The target is group 2 truncated hemoglobin GlbO.

Target sequence: MTGEPNTSPPTPPAPETPARTFYDEVGGAETFRRLTAVFYTEVARDEVLRPLYPEEDLAPAERRMRMFLEQYWGGPRTYSDERGHPRLRMRHNPFRVGPIERDAWLRCMHTAIASIDEETLDAPHRRALIDYMEMAAQSMMNSPI

Starting binder sequence: EMSEEERLIDIMENSPSEEARRQAANKAFFLFINGGMGADDPEDEARRFEVMIDALQRVRDEQ

Co-folded model of the target and the binder:
Amino acid sequence: MTGEPNTSPPTPPAPETPARTFYDEVGGAETFRRLTAVFYTEVARDEVLRPLYPEEDLAPAERRMRMFLEQYWGGPRTYSDERGHPRLRMRHNPFRVGPIERDAWLRCMHTAIASIDEETLDAPHRRALIDYMEMAAQSMMNSPI
Amino acid sequence: EMSEEERLIDIMENSPSEEARRQAANKAFFLFINGGMGADDPEDEARRFEVMIDALQRVRDEQ
Repeated sequence: MTGEPNTSPPTPPAPETPARTFYDEVGGAETFRRLTAVFYTEVARDEVLRPLYPEEDLAPAERRMRMFLEQYWGGPRTYSDERGHPRLRMRHNPFRVGPIERDAWLRCMHTAIASIDEETLDAPHRRALIDYMEMAAQSMMNSPI
Repeated sequence: EMSEEERLIDIMENSPSEEARRQAANKAFFLFINGGMGADDPEDEARRFEVMIDALQRVRDEQ
């Protein structure tokens, strides 16, 4: 008989003090800073992706992605809590995002992930990050803007 | 009538389908990193971000 004595949970099912998160295990802020910096460096020179960003300065996009990834993987809630972050807006003209754009995006992201050494981003965490990015990029193709 | 962004948020919050919620969350993420998912009202924009990231975290944790 499992679980029947737990009609009222006697302790929190999760620790009241947060356990270490993925974010903590992979080097925290420095890892996500490097990841997004390298990614947007690659985007800036990519002949397929660069035209999709009408703005001349990619730093606001880089900051938004960094804030998102940090919070998604268990880091600080910077975007949710911070005033003055770059506001989102519908800046893009409608354009198709197909396999060519997906592949270019993933190429840039794989380069960024590869820039983080294996001591910092070990094989299991590296695979988790890659798997997430591949799933997200695939969903992009199924929802044209 | 609902915008695409509002539809994605509605799916993420209300759909009983795990697959539909997952697809909507991933689409919203991609729109977000490309400057989408914005709203005229900053509080609505912040809410969209929170709904999106919560949905993505739930999908990740359910797998």

Nothing here is measured in a lab: every structure and outcome is a computed prediction.

The first step is A46K, in binder helix 3, where the alanine has no steady contact with the target. The change decreases the binder's predicted affinity, so the starting design stays as the baseline. K46 only grazes target S80, and the backbone hydrogen bond between binder G35 and target R89 gives way to one from the backbone of binder D40 to target R87. The long lysine may disturb the nearby loop while adding little itself.

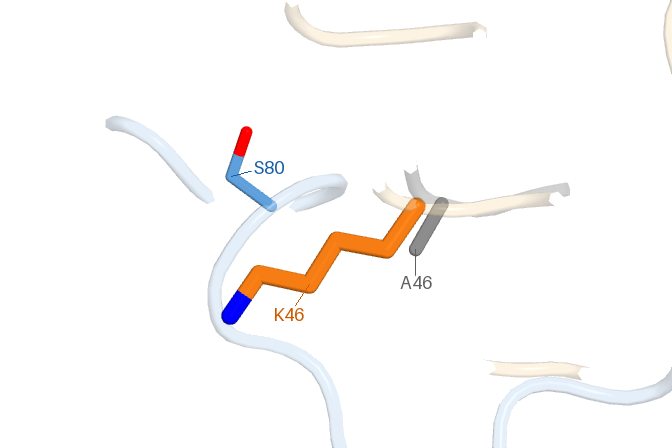
A46K beside target S80, with the old side chain gray, the new one orange and the target residue blue. Each close-up shows one of several predicted models, with close polar atoms joined by dashes; a bond that most other predictions lack is treated as absent in the text.

Q57S shortens a helix 3 glutamine that hydrogen-bonds to the backbone of target Q71 and Y72 and lies against Y72. The variant's predicted affinity sinks below the baseline. Serine holds no lasting contact, the binder shifts, and its F32 leaves target R64, Y79 and L88. Glutamine's reach probably helps fix the helix in place.

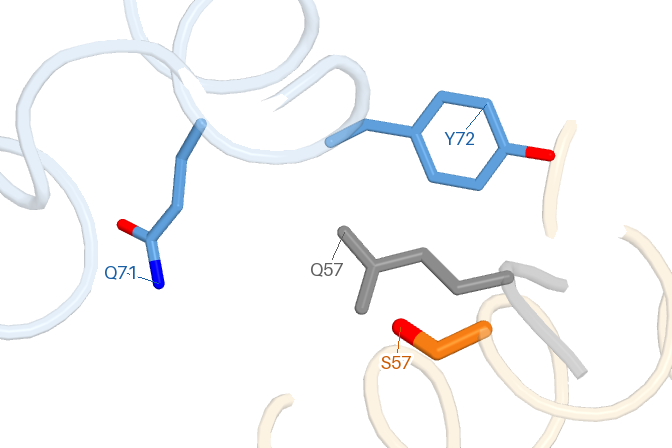
Q57S with target Q71 and Y72.

F32D, in helix 2, replaces a ring that rests on target R64, F68, Y79 and L88. The mutation is a large loss for predicted binding. No reliable placement of the binder emerges, so there are no new contacts to read. A short, charged side chain presumably cannot cover this mostly nonpolar patch and is costly to bury there.

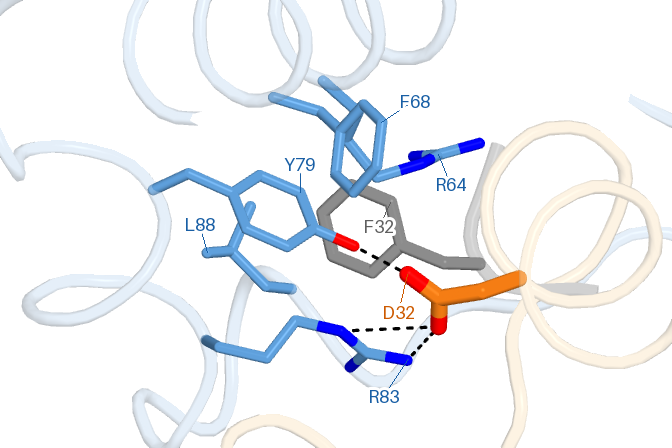
F32D among target R64, F68, Y79 and L88.

N34T changes the asparagine at the end of helix 2, which hydrogen-bonds to target Y53. Its modelled effect on binding is unfavorable. T34 meets target F95 instead, while binder G35 and A39 lose their backbone hydrogen bonds to target R89 and R87. Threonine branches close to the backbone, which may distort the turn into the loop.

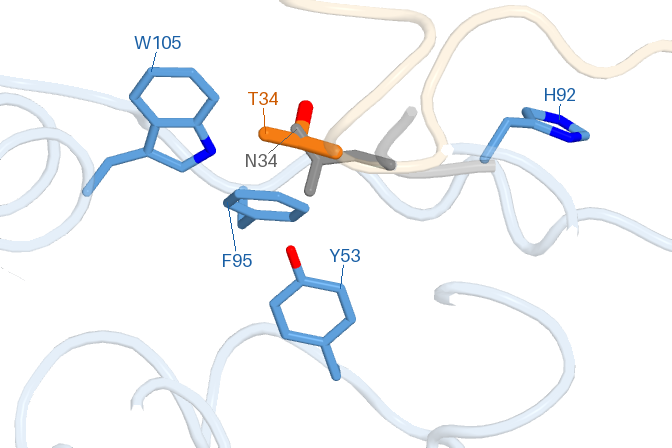
N34T with target Y53, H92, F95 and W105.

E50D trims a helix 3 glutamate that forms a salt bridge with target R77. The computed outcome is a less stable complex. D50 loses the bridge and merely brushes target R83, and the binder loop rearranges its hydrogen bonds. Since the charge is unchanged, the likely cause is reach: aspartate is one methylene shorter.

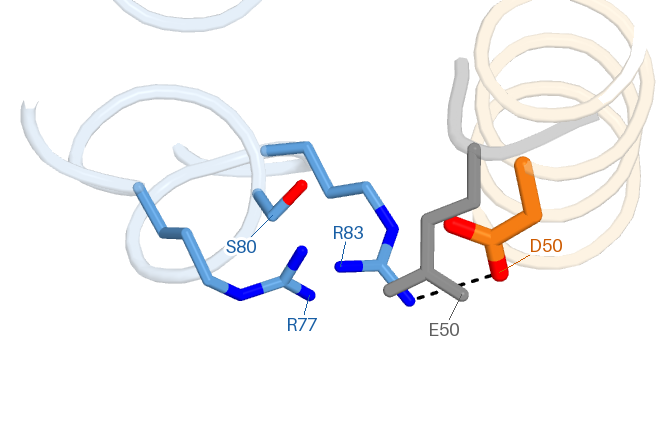
E50D with target R77, S80 and R83.

F29L alters a helix 2 phenylalanine set against target F68, Y132 and A136. The change lowers the binder's expected affinity. Of those partners leucine keeps only F68, and neighboring binder residues trade some contacts. It is still hydrophobic, but apparently too small to span the space the ring fills.

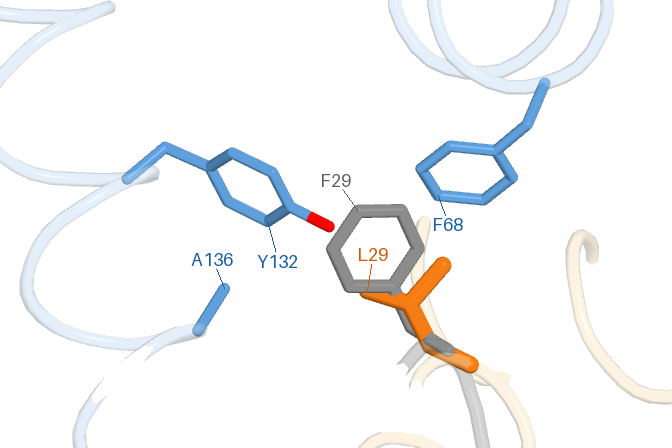
F29L with target F68, Y132 and A136.

I53G removes a helix 3 side chain that sits on target F68, Q71 and Y72. The variant's predicted affinity falls far below the baseline, and the binder has no well-defined position on the target. Glycine probably both leaves a gap over the target's aromatic rings and loosens the binder helix.

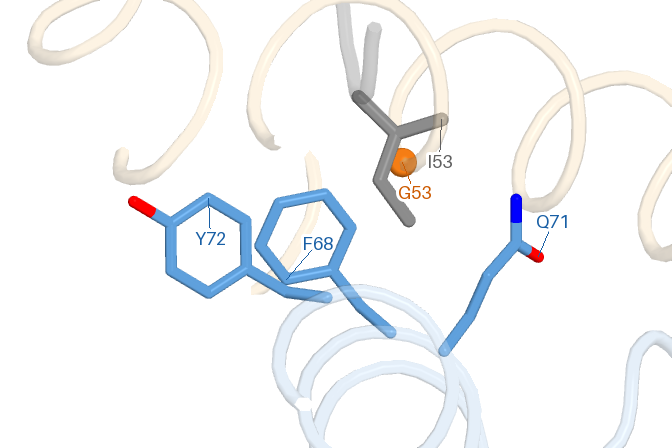
I53G with target F68, Q71 and Y72.

E45V replaces a helix 3 glutamate that lies along target R87 and L88, forming a salt bridge with the first and a hydrogen bond to the backbone of the second. This is a loss for modelled binding. Valine only skims L88, and the binder moves, pulling its F32 off target R64 and Y79. The polar links, which valine cannot make, likely help orient the binder.

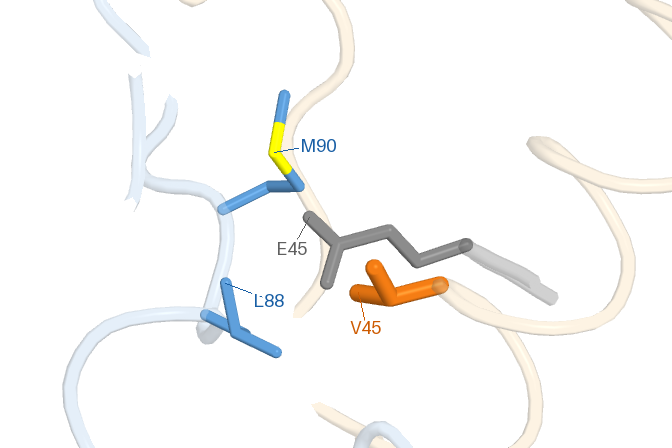
E45V near target L88 and M90, with the old binder laid onto the new pose.

F29D returns to the helix 2 ring that contacts target F68, Y132 and A136. The prediction is strongly unfavorable, with no trustworthy bound arrangement. Aspartate fares worse than leucine, plausibly because it adds a buried charge to the loss of nonpolar surface.

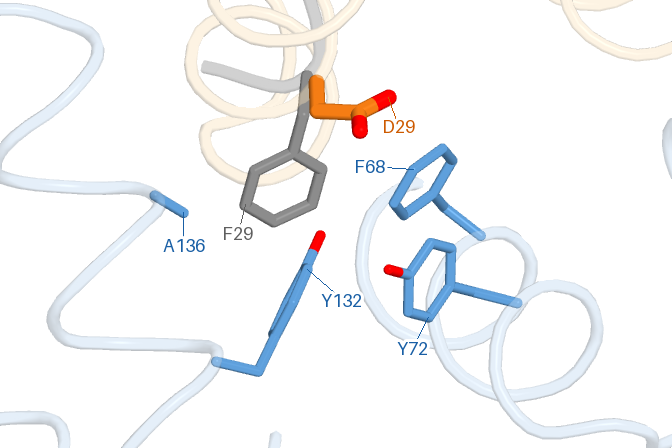
F29D with target F68, Y72, Y132 and A136.

F29I puts isoleucine in place of the same ring, facing target F68, Y132 and A136. It greatly destabilizes the predicted complex, leaving the binder's placement uncertain. Isoleucine and leucine are the same size, so the gap between them suggests that shape matters: branching next to the backbone may suit neither the helix nor the site.

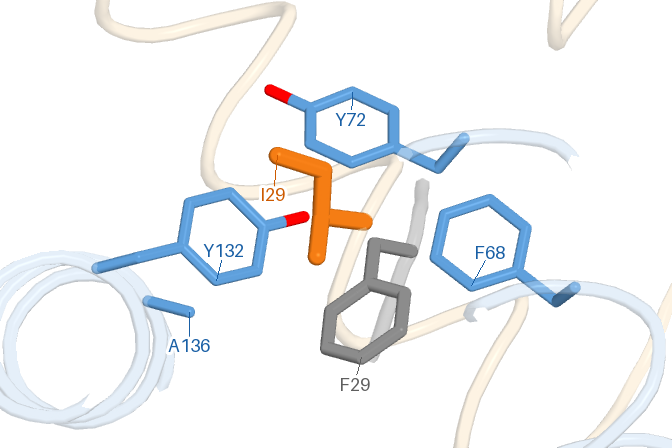
F29I with target F68, Y72, Y132 and A136.

P42D changes the proline at the start of helix 3, which leans on target R87. The mutation decreases the binder's computed affinity. D42 lies against target R83, binder F32 loses target R64 and Y79, and binder E45 no longer packs against target L88. New contacts at binder F29 and L31 seemingly do not compensate, though why the interface rearranges is unclear.

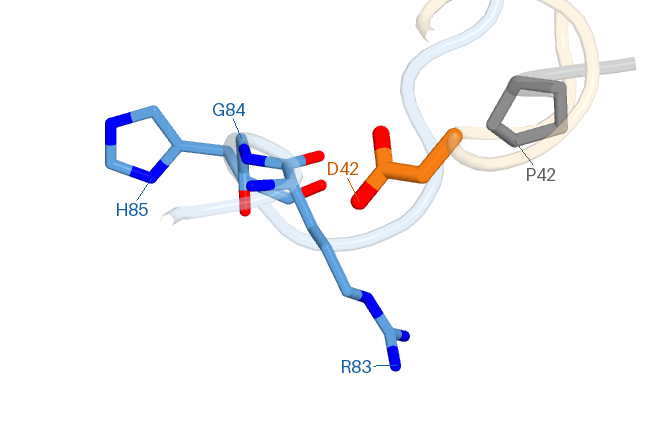
P42D near target R83, G84 and H85, with the old binder laid onto the new pose.

F29W enlarges the helix 2 ring that meets target F68, Y132 and A136. The variant's predicted affinity rises above the baseline, and F29W is carried forward. Tryptophan keeps F68 and A136 and exchanges Y132 for target M140. Binder N34 and G38 gain backbone hydrogen bonds to target R89, while binder F30 leaves target W105. Taken with leucine, isoleucine and aspartate, this suggests a site that prefers a broad, flat aromatic group.

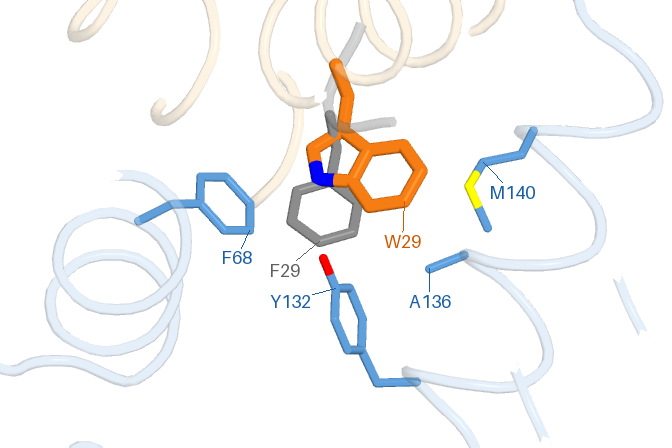
F29W with target F68, Y132, A136 and M140.

N34R is made on this new baseline, where the asparagine ending helix 2 touches target H92 and F95 and hydrogen-bonds through its backbone to target R89 and H92. The mutation is a large gain for predicted binding and joins F29W in the baseline. R34 keeps F95, the backbones of binder F32, I33 and R34 all hydrogen-bond to target R64, and binder W29 reaches target M65. The loop's backbone bonds to target R89 disappear, as does the contact of binder F32 with target L88. Threonine also touches F95, so the benefit more likely comes from the helix end settling against R64, whose positive charge suits exposed carbonyls. How the new side chain promotes this is not evident.

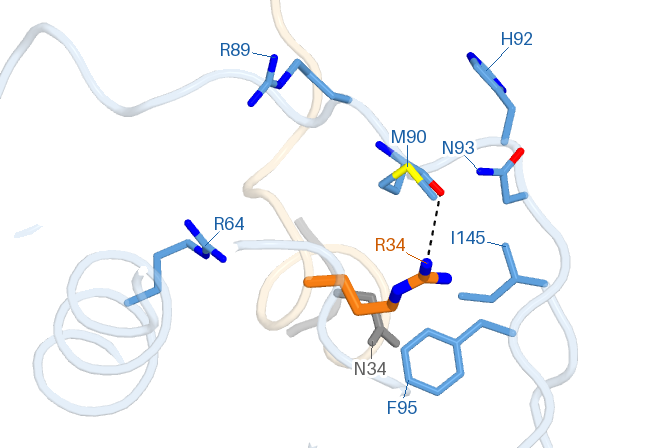
N34R with target R64, R89, H92 and F95.

P42E revisits the proline opening helix 3, which now rests on target R83. It has essentially no effect on modelled binding and is not kept. E42 retains that contact, adds a salt bridge to R83 and hydrogen-bonds to the backbone of target G84. These bonds may only repay the cost of ordering and desolvating a flexible side chain. Aspartate's poorer result comes from a different baseline, so length alone may not explain the difference.

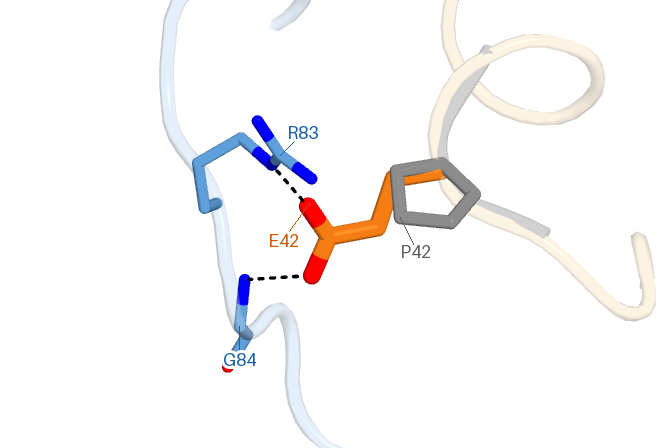
P42E with target R83 and G84.

I53F introduces a ring where the helix 3 isoleucine fits against target F68, Q71 and Y72. The computed outcome is a far less stable complex, with no dependable binding geometry. Phenylalanine probably crowds the site. Since glycine also does badly, the position appears to need a hydrophobic side chain of intermediate size.

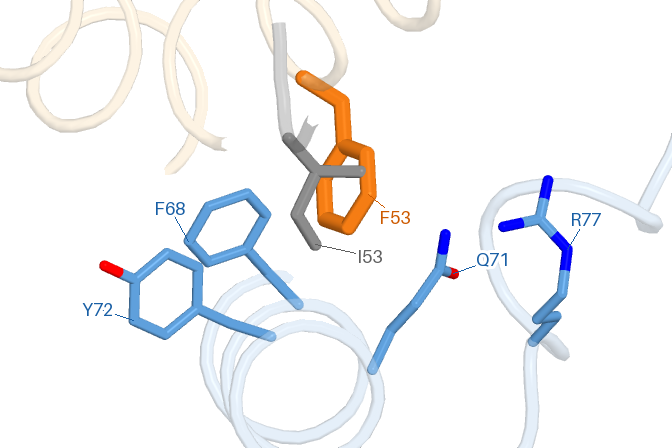
I53F with target F68, Q71, Y72 and R77.

A46K is tried again, with the helix 3 alanine now lying against target S80. The change sharply decreases the binder's predicted affinity. Lysine still contacts S80, but binder P42 loses target R83 and binder L31 loses target I145. The penalty is greater than before, perhaps because the helix now sits closer here and the extra bulk pries it away.

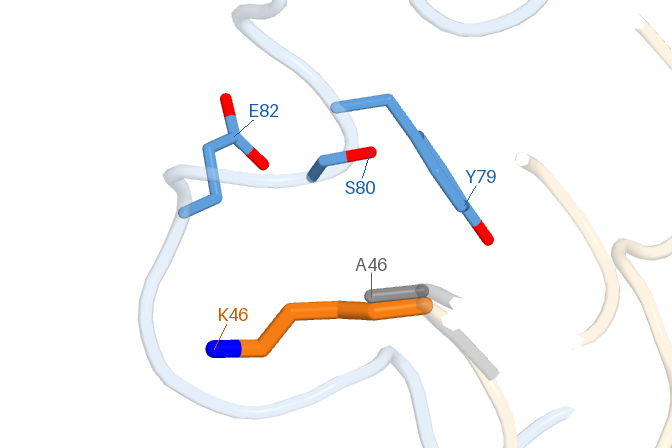
A46K with target Y79, S80 and E82.

G38Q adds a side chain in the loop between helices 2 and 3, where glycine has no persistent target contact. The variant's expected affinity drops far below the baseline. Q38 only brushes target R64, R89 and M90, while binder W29 loses target M65 and binder F30 and L31 lose target I145. Glycine's small size or backbone freedom may be what lets helix 2 seat fully.

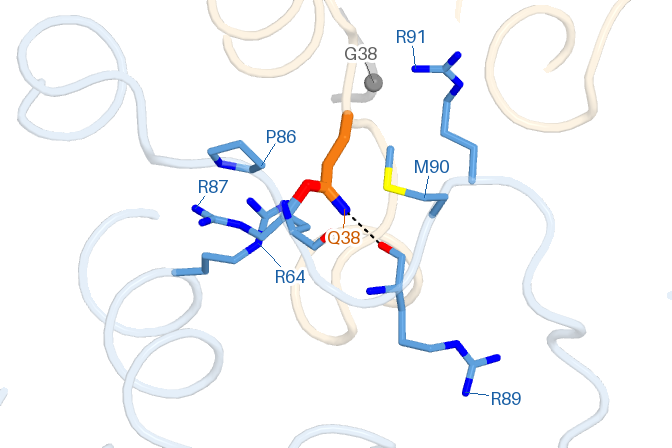
G38Q with target R64, R89 and M90.

E45F replaces the helix 3 glutamate, which in this baseline lies against target Y79 and hydrogen-bonds to it. This is a large loss for predicted binding, and no convincing bound structure results. As with valine, a nonpolar group cannot replace the glutamate's polar bonding, and the ring may also be too bulky.

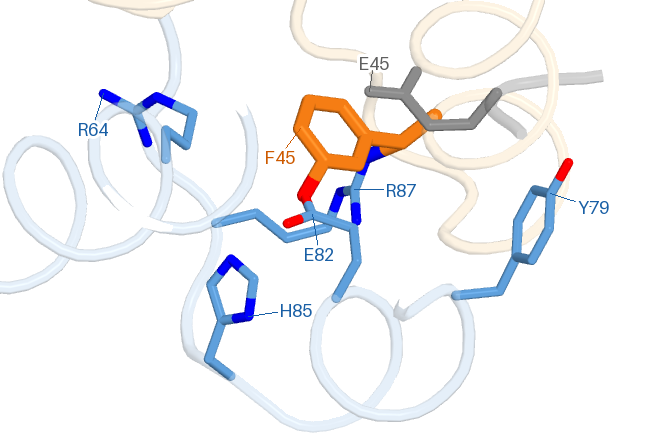
E45F with target R64, Y79, H85 and R87.

The best design overall carries F29W and N34R. It is predicted to bind far better than the start, and its interface is modelled with confidence.

Final binder sequence: EMSEEERLIDIMENSPSEEARRQAANKAWFLFIRGGMGADDPEDEARRFEVMIDALQRVRDEQ

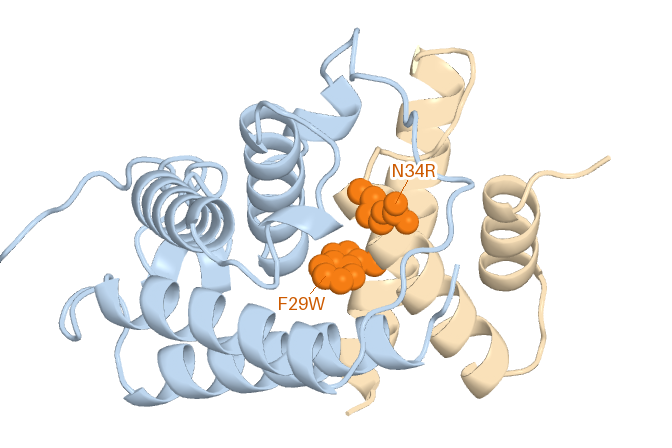
The whole final complex, with the target pale blue, the binder pale orange and the changed side chains, W29 and R34, as orange spheres.

The predictions favor a nonpolar core spread over two binder helices. In helix 2, position 29 does best with a large aromatic, tryptophan, against target M65, F68 and M140. Binder F32 covers target R64 and Y79, and arginine is favored at 34, where the helix end bonds to R64. In helix 3, position 53 suits the medium-sized isoleucine against target F68, Q71 and Y72. Binder F30, I33, F49, M52 and L56 extend this core, though they are untested.

Around the core, the predictions favor polar side chains long enough to reach their partners: binder E45 to target Y79, binder E50 to target R77, and binder Q57 to the backbone of target Q71 and Y72. Binder A46 and G38 are best left small, while position 42 accepts proline or glutamate in the final design. The predictions argue against aspartate in the core, aliphatic residues at 29, threonine at 34, glycine or phenylalanine at 53, nonpolar residues at 45, and shorter side chains at 50 and 57.